Editing a nanobody against the UPF0235 protein E2A64_00925

The target was the UPF0235 protein E2A64_00925 from Hyphomicrobiales, or possibly one domain of it.

Target sequence: MTRLEGRIRFEVRLTPNAGRDEVSGLGEDADGKPHLKIRVTAIPEKGKANKALIALLSKSLRVPKGAIAIVSGETNRVKTLEIEGQPAEIETALNELVAG

Starting nanobody, numbered sequentially along the chain: QVQLVESGGGLVQAGGSLRLSCAASGNFYGWGTMGWYRQTPGSQRELVATIVLAGNRPAGNTNYVDSVKGRFTISGDNAKNTVYLQMSSLKPEDTAVYYCNLKGQADGSDELKNYWGQGTQVTVSS

Backbone model:
Amino acid sequence: MTRLEGRIRFEVRLTPNAGRDEVSGLGEDADGKPHLKIRVTAIPEKGKANKALIALLSKSLRVPKGAIAIVSGETNRVKTLEIEGQPAEIETALNELVAG
Amino acid sequence: QVQLVESGGGLVQAGGSLRLSCAASGNFYGWGTMGWYRQTPGSQRELVATIVLAGNRPAGNTNYVDSVKGRFTISGDNAKNTVYLQMSSLKPEDTAVYYCNLKGQADGSDELKNYWGQGTQVTVSS
């Protein structure tokens, strides 16, 4: 994840049409770059899966939906998200959510 | 800024076991991938196993090269900032220098940083 002024940027691998909504932990790409794995029950049509992704993260991290943006890869399985707020606080919340 | 120190290598008979340790020191935050690679003389380093970390804690998938599946286990201990490779059913072909590796965006940039230990020798005799 990347700390920016007033926000944090990270990658998500989204699996739509899943059995349940869940944050499934961290995965990695072929270069070893980590990403957050997320499953949603919503189908991958008309932004439904992206909307469910934002809703799940809003609830799990206790941040407003309006603070969460998909800044790249809206139609791709791997997406880049930004969350507005204090980067250290958001990082702590993300790490607690995935640590198990 | 991050330093990796491997330990636990040595000489072992075929069929035996060893536990490698990789202690990390320095400041690492965010998400990272820690792993073990091995190398024989004249060859490239080969991936052996990886584990994904959030800060210094295990937080995601493990991954193994096919030749070690079922024999090697990667794990972490967040209290000690240490990742382990438990090696069982060792074979002469497992003989190599084993390197600990940490990949991540530790400085808050988009640049993927790559840290290596100095290596520990594992020798499996028949």

Every structure and outcome here was predicted by computation, not measured.

The first trial made L53P in the binder's CDR2, where the leucine only grazed target L26. Versus the starting design, the variant was predicted to bind worse. It had no reliable pose, and L53P was dropped. Proline may have constrained the loop's backbone unfavorably.

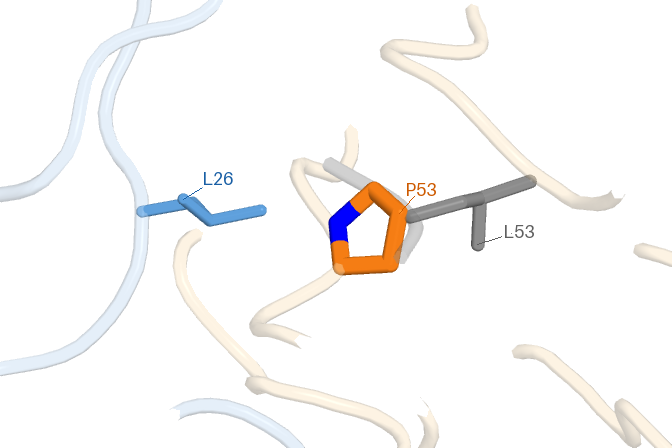
L53P near target L26, overlaid on the earlier pose, with the old side chain gray, the new one orange and the target blue. Only one of the repeated predictions is pictured each time, with dashes for its possible hydrogen bonds; only those that persist from model to model count as bonds in the text.

Next came Y29H in CDR1 and A59V in CDR2. The tyrosine lay against target R3 and E91, while the alanine touched target L26 and V98 and made a backbone hydrogen bond with L26. The model expected binding to rise sharply, and both edits were kept. H29 stayed against R3 and hydrogen-bonded to E91, and V59 reached target A99. Either could have helped offset the loss of binder T33's and T50's hydrogen bonds to target E28.

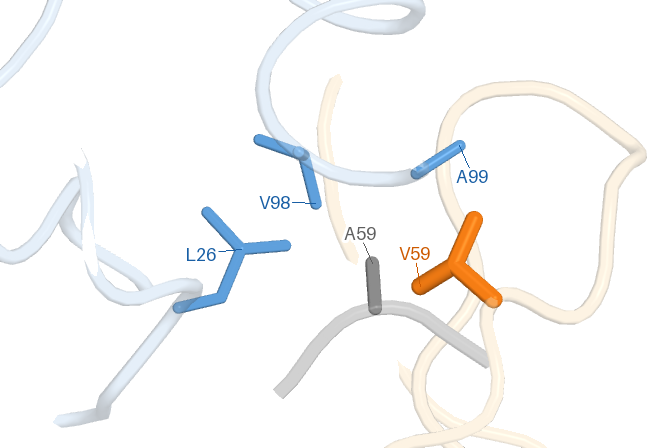
A59V with target L26, V98 and A99.

The third trial paired H29Y with W31L. The histidine met target R3 and E91, while the CDR1 tryptophan nestled among target M1, F10, L26, P34, H35, L36 and L94 and hydrogen-bonded to N95. Predicted binding fell far below the best design so far, and the pair was discarded. No dependable pose emerged. Leucine was probably too small for that largely hydrophobic pocket, though H29Y may have contributed.

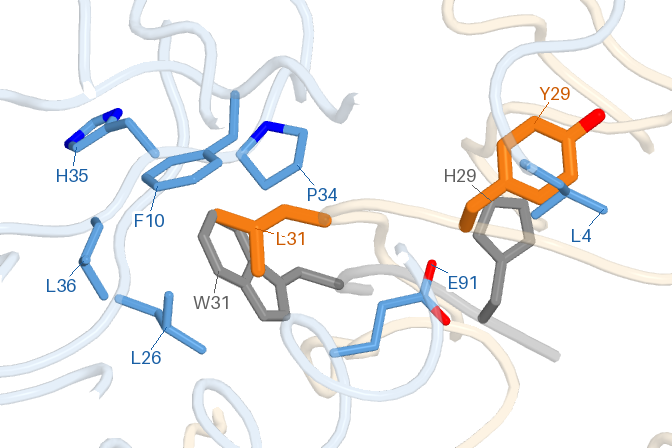
W31L and H29Y with target F10, L26, P34, H35, L36 and E91.

W31F changed the same tryptophan, alongside Q105W in CDR3, where the glutamine hydrogen-bonded to the backbone of target M1. The modelled hold on the target was much weaker, and neither edit stayed. The pose was again uncertain. Phenylalanine lacks tryptophan's reach and hydrogen-bond donor, but new bulk at 105 could also have been responsible.

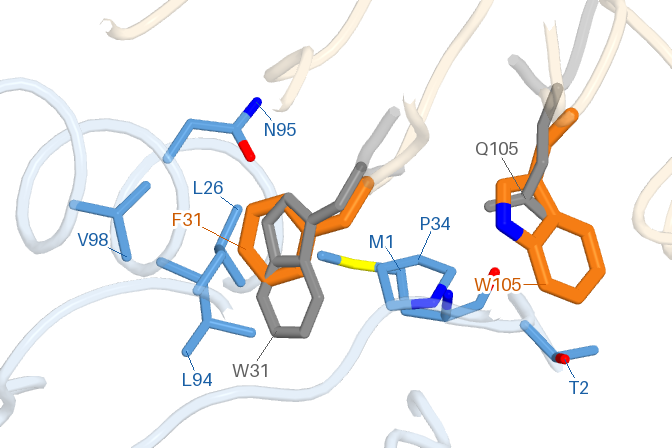
W31F and Q105W with target M1, T2, L26, P34, L94 and N95.

V59A then reverted the valine lying against target A99. Versus the best design so far, it was predicted to bind worse, so valine stayed. Alanine recovered its contacts with target L26 and V98 but gave up A99. This lone edit showed that valine contributed, perhaps through its greater reach toward the target's helix.

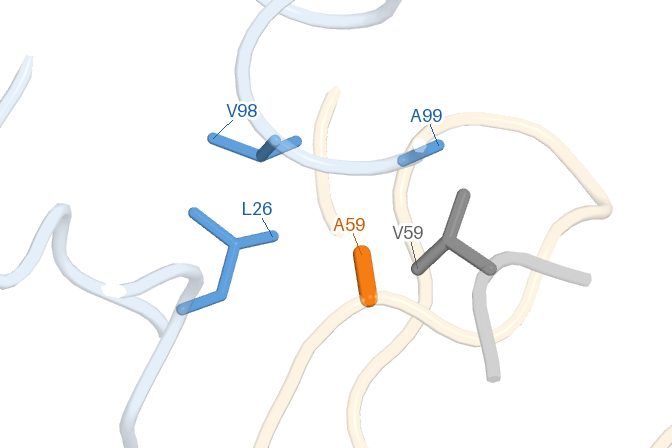
V59A with target L26, V98 and A99.

The sixth trial combined V59A, again removing the valine beside target A99, with K113E, at a CDR3 lysine without lasting target contact. The model expected binding to fall steeply, and both were dropped. A59 only brushed target L26 and V98, and E113 found no partner. The charge reversal seemed to add to the reversion's cost, for reasons the contacts did not reveal.

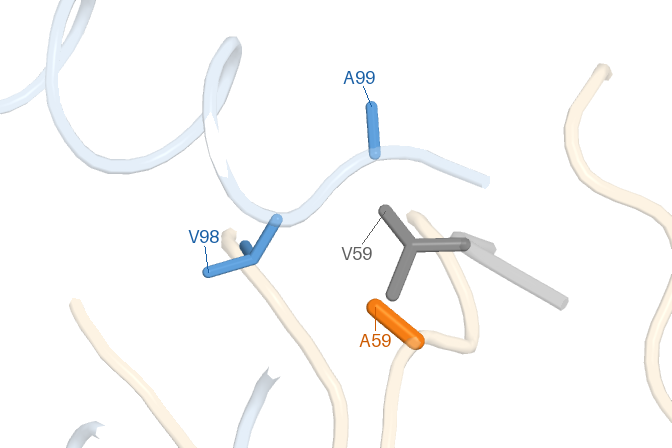
V59A with target V98 and A99.

G55M replaced a CDR2 glycine that just reached target N95. Predicted binding went down a long way, and glycine was retained. Methionine settled against N95, while binder H29 lost target R3. The loop may have needed glycine's flexibility or small size more than the added contact.

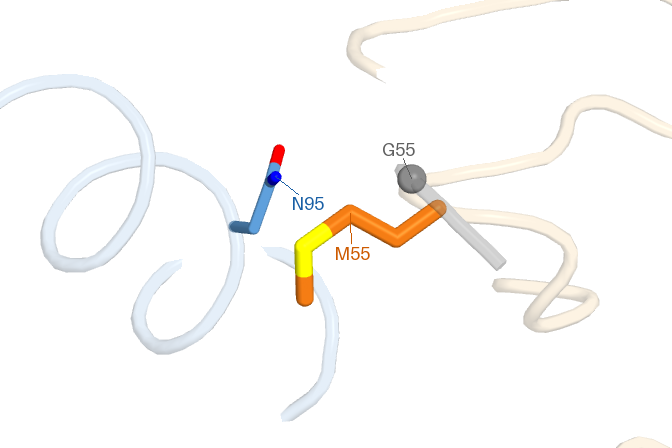
G55M with target N95.

H29R and W31L next replaced the histidine at target R3 and E91 and the tryptophan in the pocket. In this variant the computed hold was far weaker, and it was set aside. The pose shifted, with R29 against target I8 and P87 and L31 retaining only F10 and L26. An underfilled pocket plausibly let the binder slide, although the arginine could also have moved it.

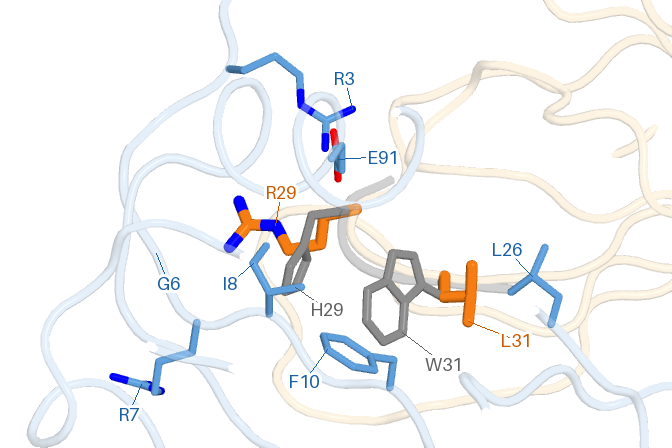
W31L and H29R with target R3, I8, F10, L26 and E91, the old binder overlaid on the new pose.

The ninth trial made G32Y in CDR1 and A106P in CDR3, neither at a residue in steady contact with the target. Versus the best design so far, the pair was predicted to bind better and was carried forward. Neither new side chain engaged the target consistently, but binder H29 gained a backbone hydrogen bond to target N95, and binder Q105 bonded to target T2. Either edit might have steadied its loop.

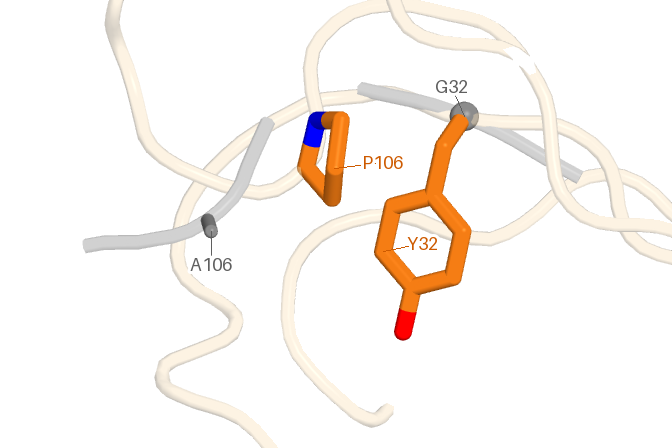
G32Y and A106P, with no target residue near enough to draw.

G104V changed a CDR3 glycine that skimmed target G32 and P34. The model expected binding to rise, and the edit was kept. Valine made no lasting contact, yet hydrogen bonds returned from binder G30, T33 and T50 to target E91, G32 and E28, respectively, while the two just gained were lost. The benefit was probably indirect, through a more restricted loop.

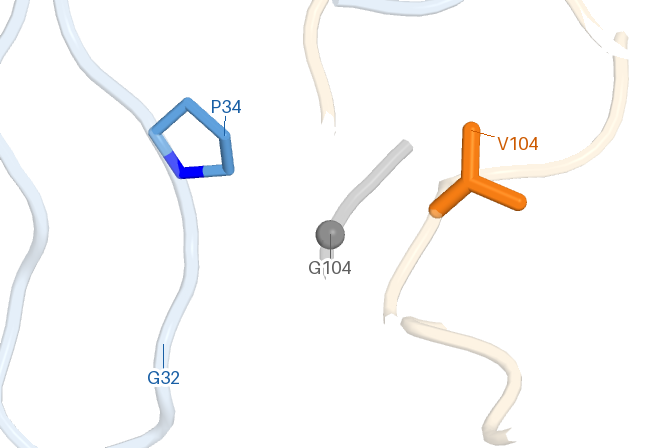
G104V with target G32 and P34.

W31L was then paired with L53I, changing the pocket tryptophan and the leucine at the edge of target L26. Predicted binding dropped heavily, and neither was adopted. L31 touched target F10, L26, P34 and H35 but missed M1, L36, L94 and N95, and I53 had no stable contact. Poor pocket filling again seemed the likelier cause.

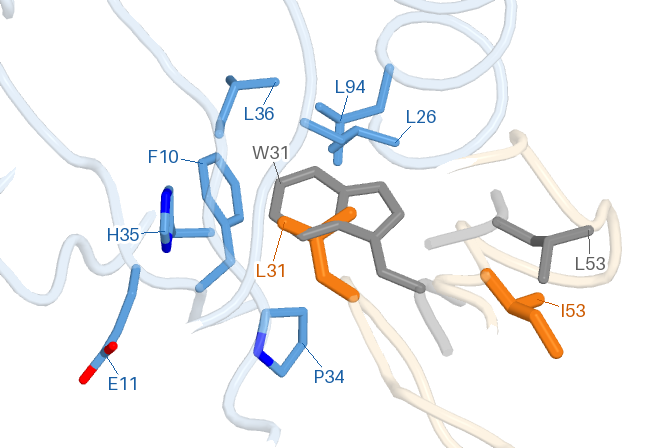
W31L and L53I with target F10, L26, P34, H35, L36 and L94.

The twelfth trial made H29Y and D110G. The histidine touched target R3 and bonded to E91, and the CDR3 aspartate formed a salt bridge with target R9. The modelled hold was much weaker, so the pair was rejected. Y29 kept only R3, and G110 merely grazed target K33. Losing either polar interaction could have explained the decline.

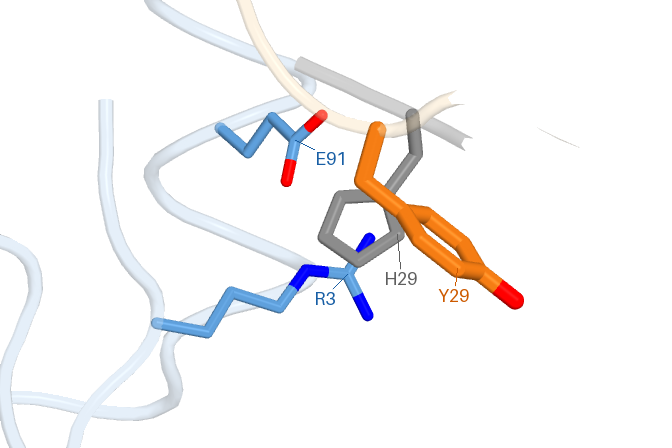
H29Y with target R3 and E91.

Q105T shortened the glutamine that lay against target M1 and T2 and bonded to M1's backbone. It was predicted to bind about as well as the best design so far, and glutamine stayed. Threonine kept T2, and binder D107 gained a hydrogen bond to target R3's backbone, perhaps compensating for the loss of M1.

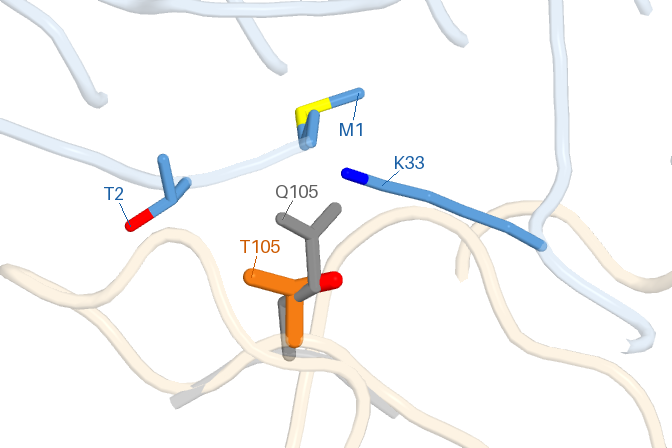
Q105T with target M1, T2 and K33.

V52D changed a CDR2 valine seated against target L26, G27, E28 and P34. The model expected a large fall in binding, and valine was retained. Aspartate put a negative charge beside E28, and binder T50 lost its hydrogen bond to that glutamate. Repulsion and lost hydrophobic packing probably acted together.

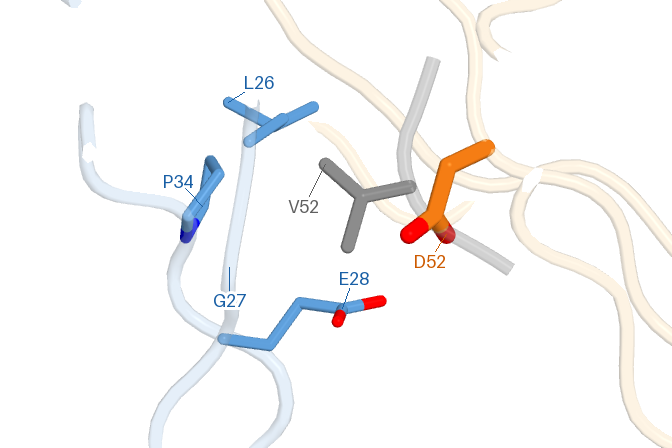
V52D with target L26, G27, E28 and P34.

D107L replaced a CDR3 aspartate resting against target R3. Predicted binding went down, and the edit was dropped. Leucine still touched R3, but a neutral side chain presumably suited the positive arginine less well.

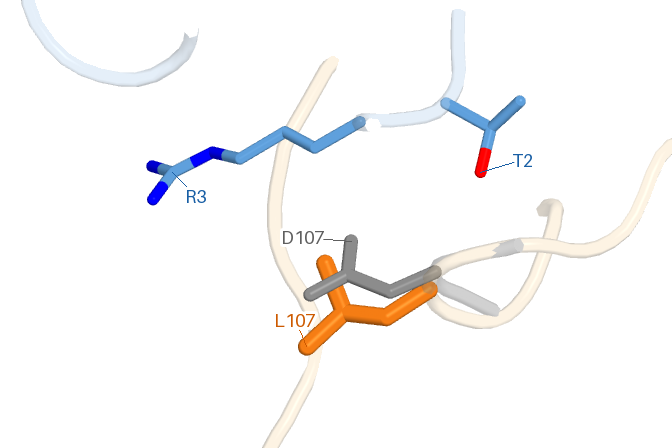
D107L with target T2 and R3.

T50L and A54W, both in CDR2, replaced the threonine bonded to target E28 and the alanine against target N95. The computed hold was far weaker, and neither was kept. L50 touched E28 but could not hydrogen-bond through its side chain. W54 spread over target M1, E91, L94 and N95, while binder W31 lost H35 and its bond to N95. Crowding of W31, the missing bond to E28, or both may have been responsible.

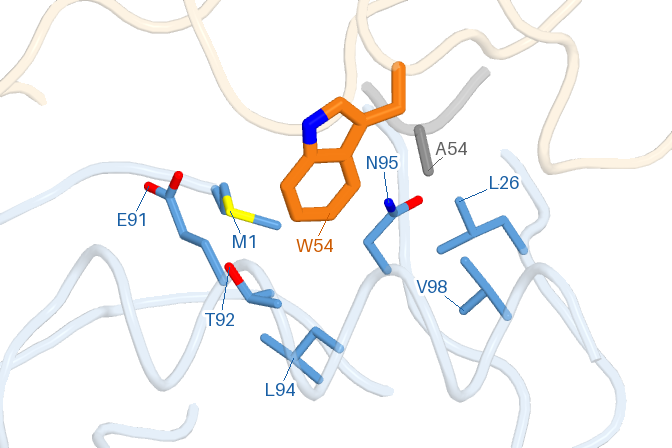
A54W with target M1, E91, L94 and N95.

The overall best design came from the tenth trial and carried Y29H, G32Y, A59V, G104V and A106P. It was predicted to bind far better than the start, with a confidently modelled interface.

Final sequence: QVQLVESGGGLVQAGGSLRLSCAASGNFHGWYTMGWYRQTPGSQRELVATIVLAGNRPVGNTNYVDSVKGRFTISGDNAKNTVYLQMSSLKPEDTAVYYCNLKVQPDGSDELKNYWGQGTQVTVSS

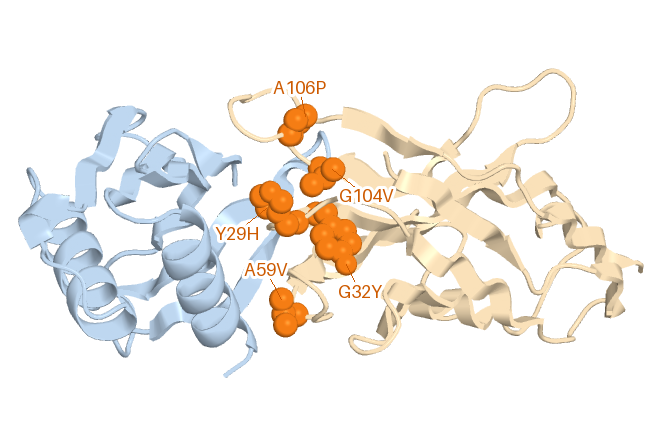
The final complex, with the target pale blue, the binder pale orange and the side chains changed from the start as orange spheres.

For this target, the predictions favor tryptophan at binder position 31, filling the pocket around target F10, L26, P34, L36 and L94. Every smaller replacement fared much worse, though each came with a second edit. They also favor compact hydrophobic side chains, as in binder V52 over target L26 and P34 and binder V59 against target V98 and A99.

Around that core, the favored design matched target charges with polar partners: binder H29 with E91, T50 with E28, D107 with R3 and D110 with R9. Of these, only D107 was tested alone. Position 105 tolerated threonine, and V104 and the Y32 and P106 pair seemed to help through loop shape. The predictions argue against negative charge at 52, proline at 53 and bulk at 55, and less directly against bulk at 54 or glutamate at 113.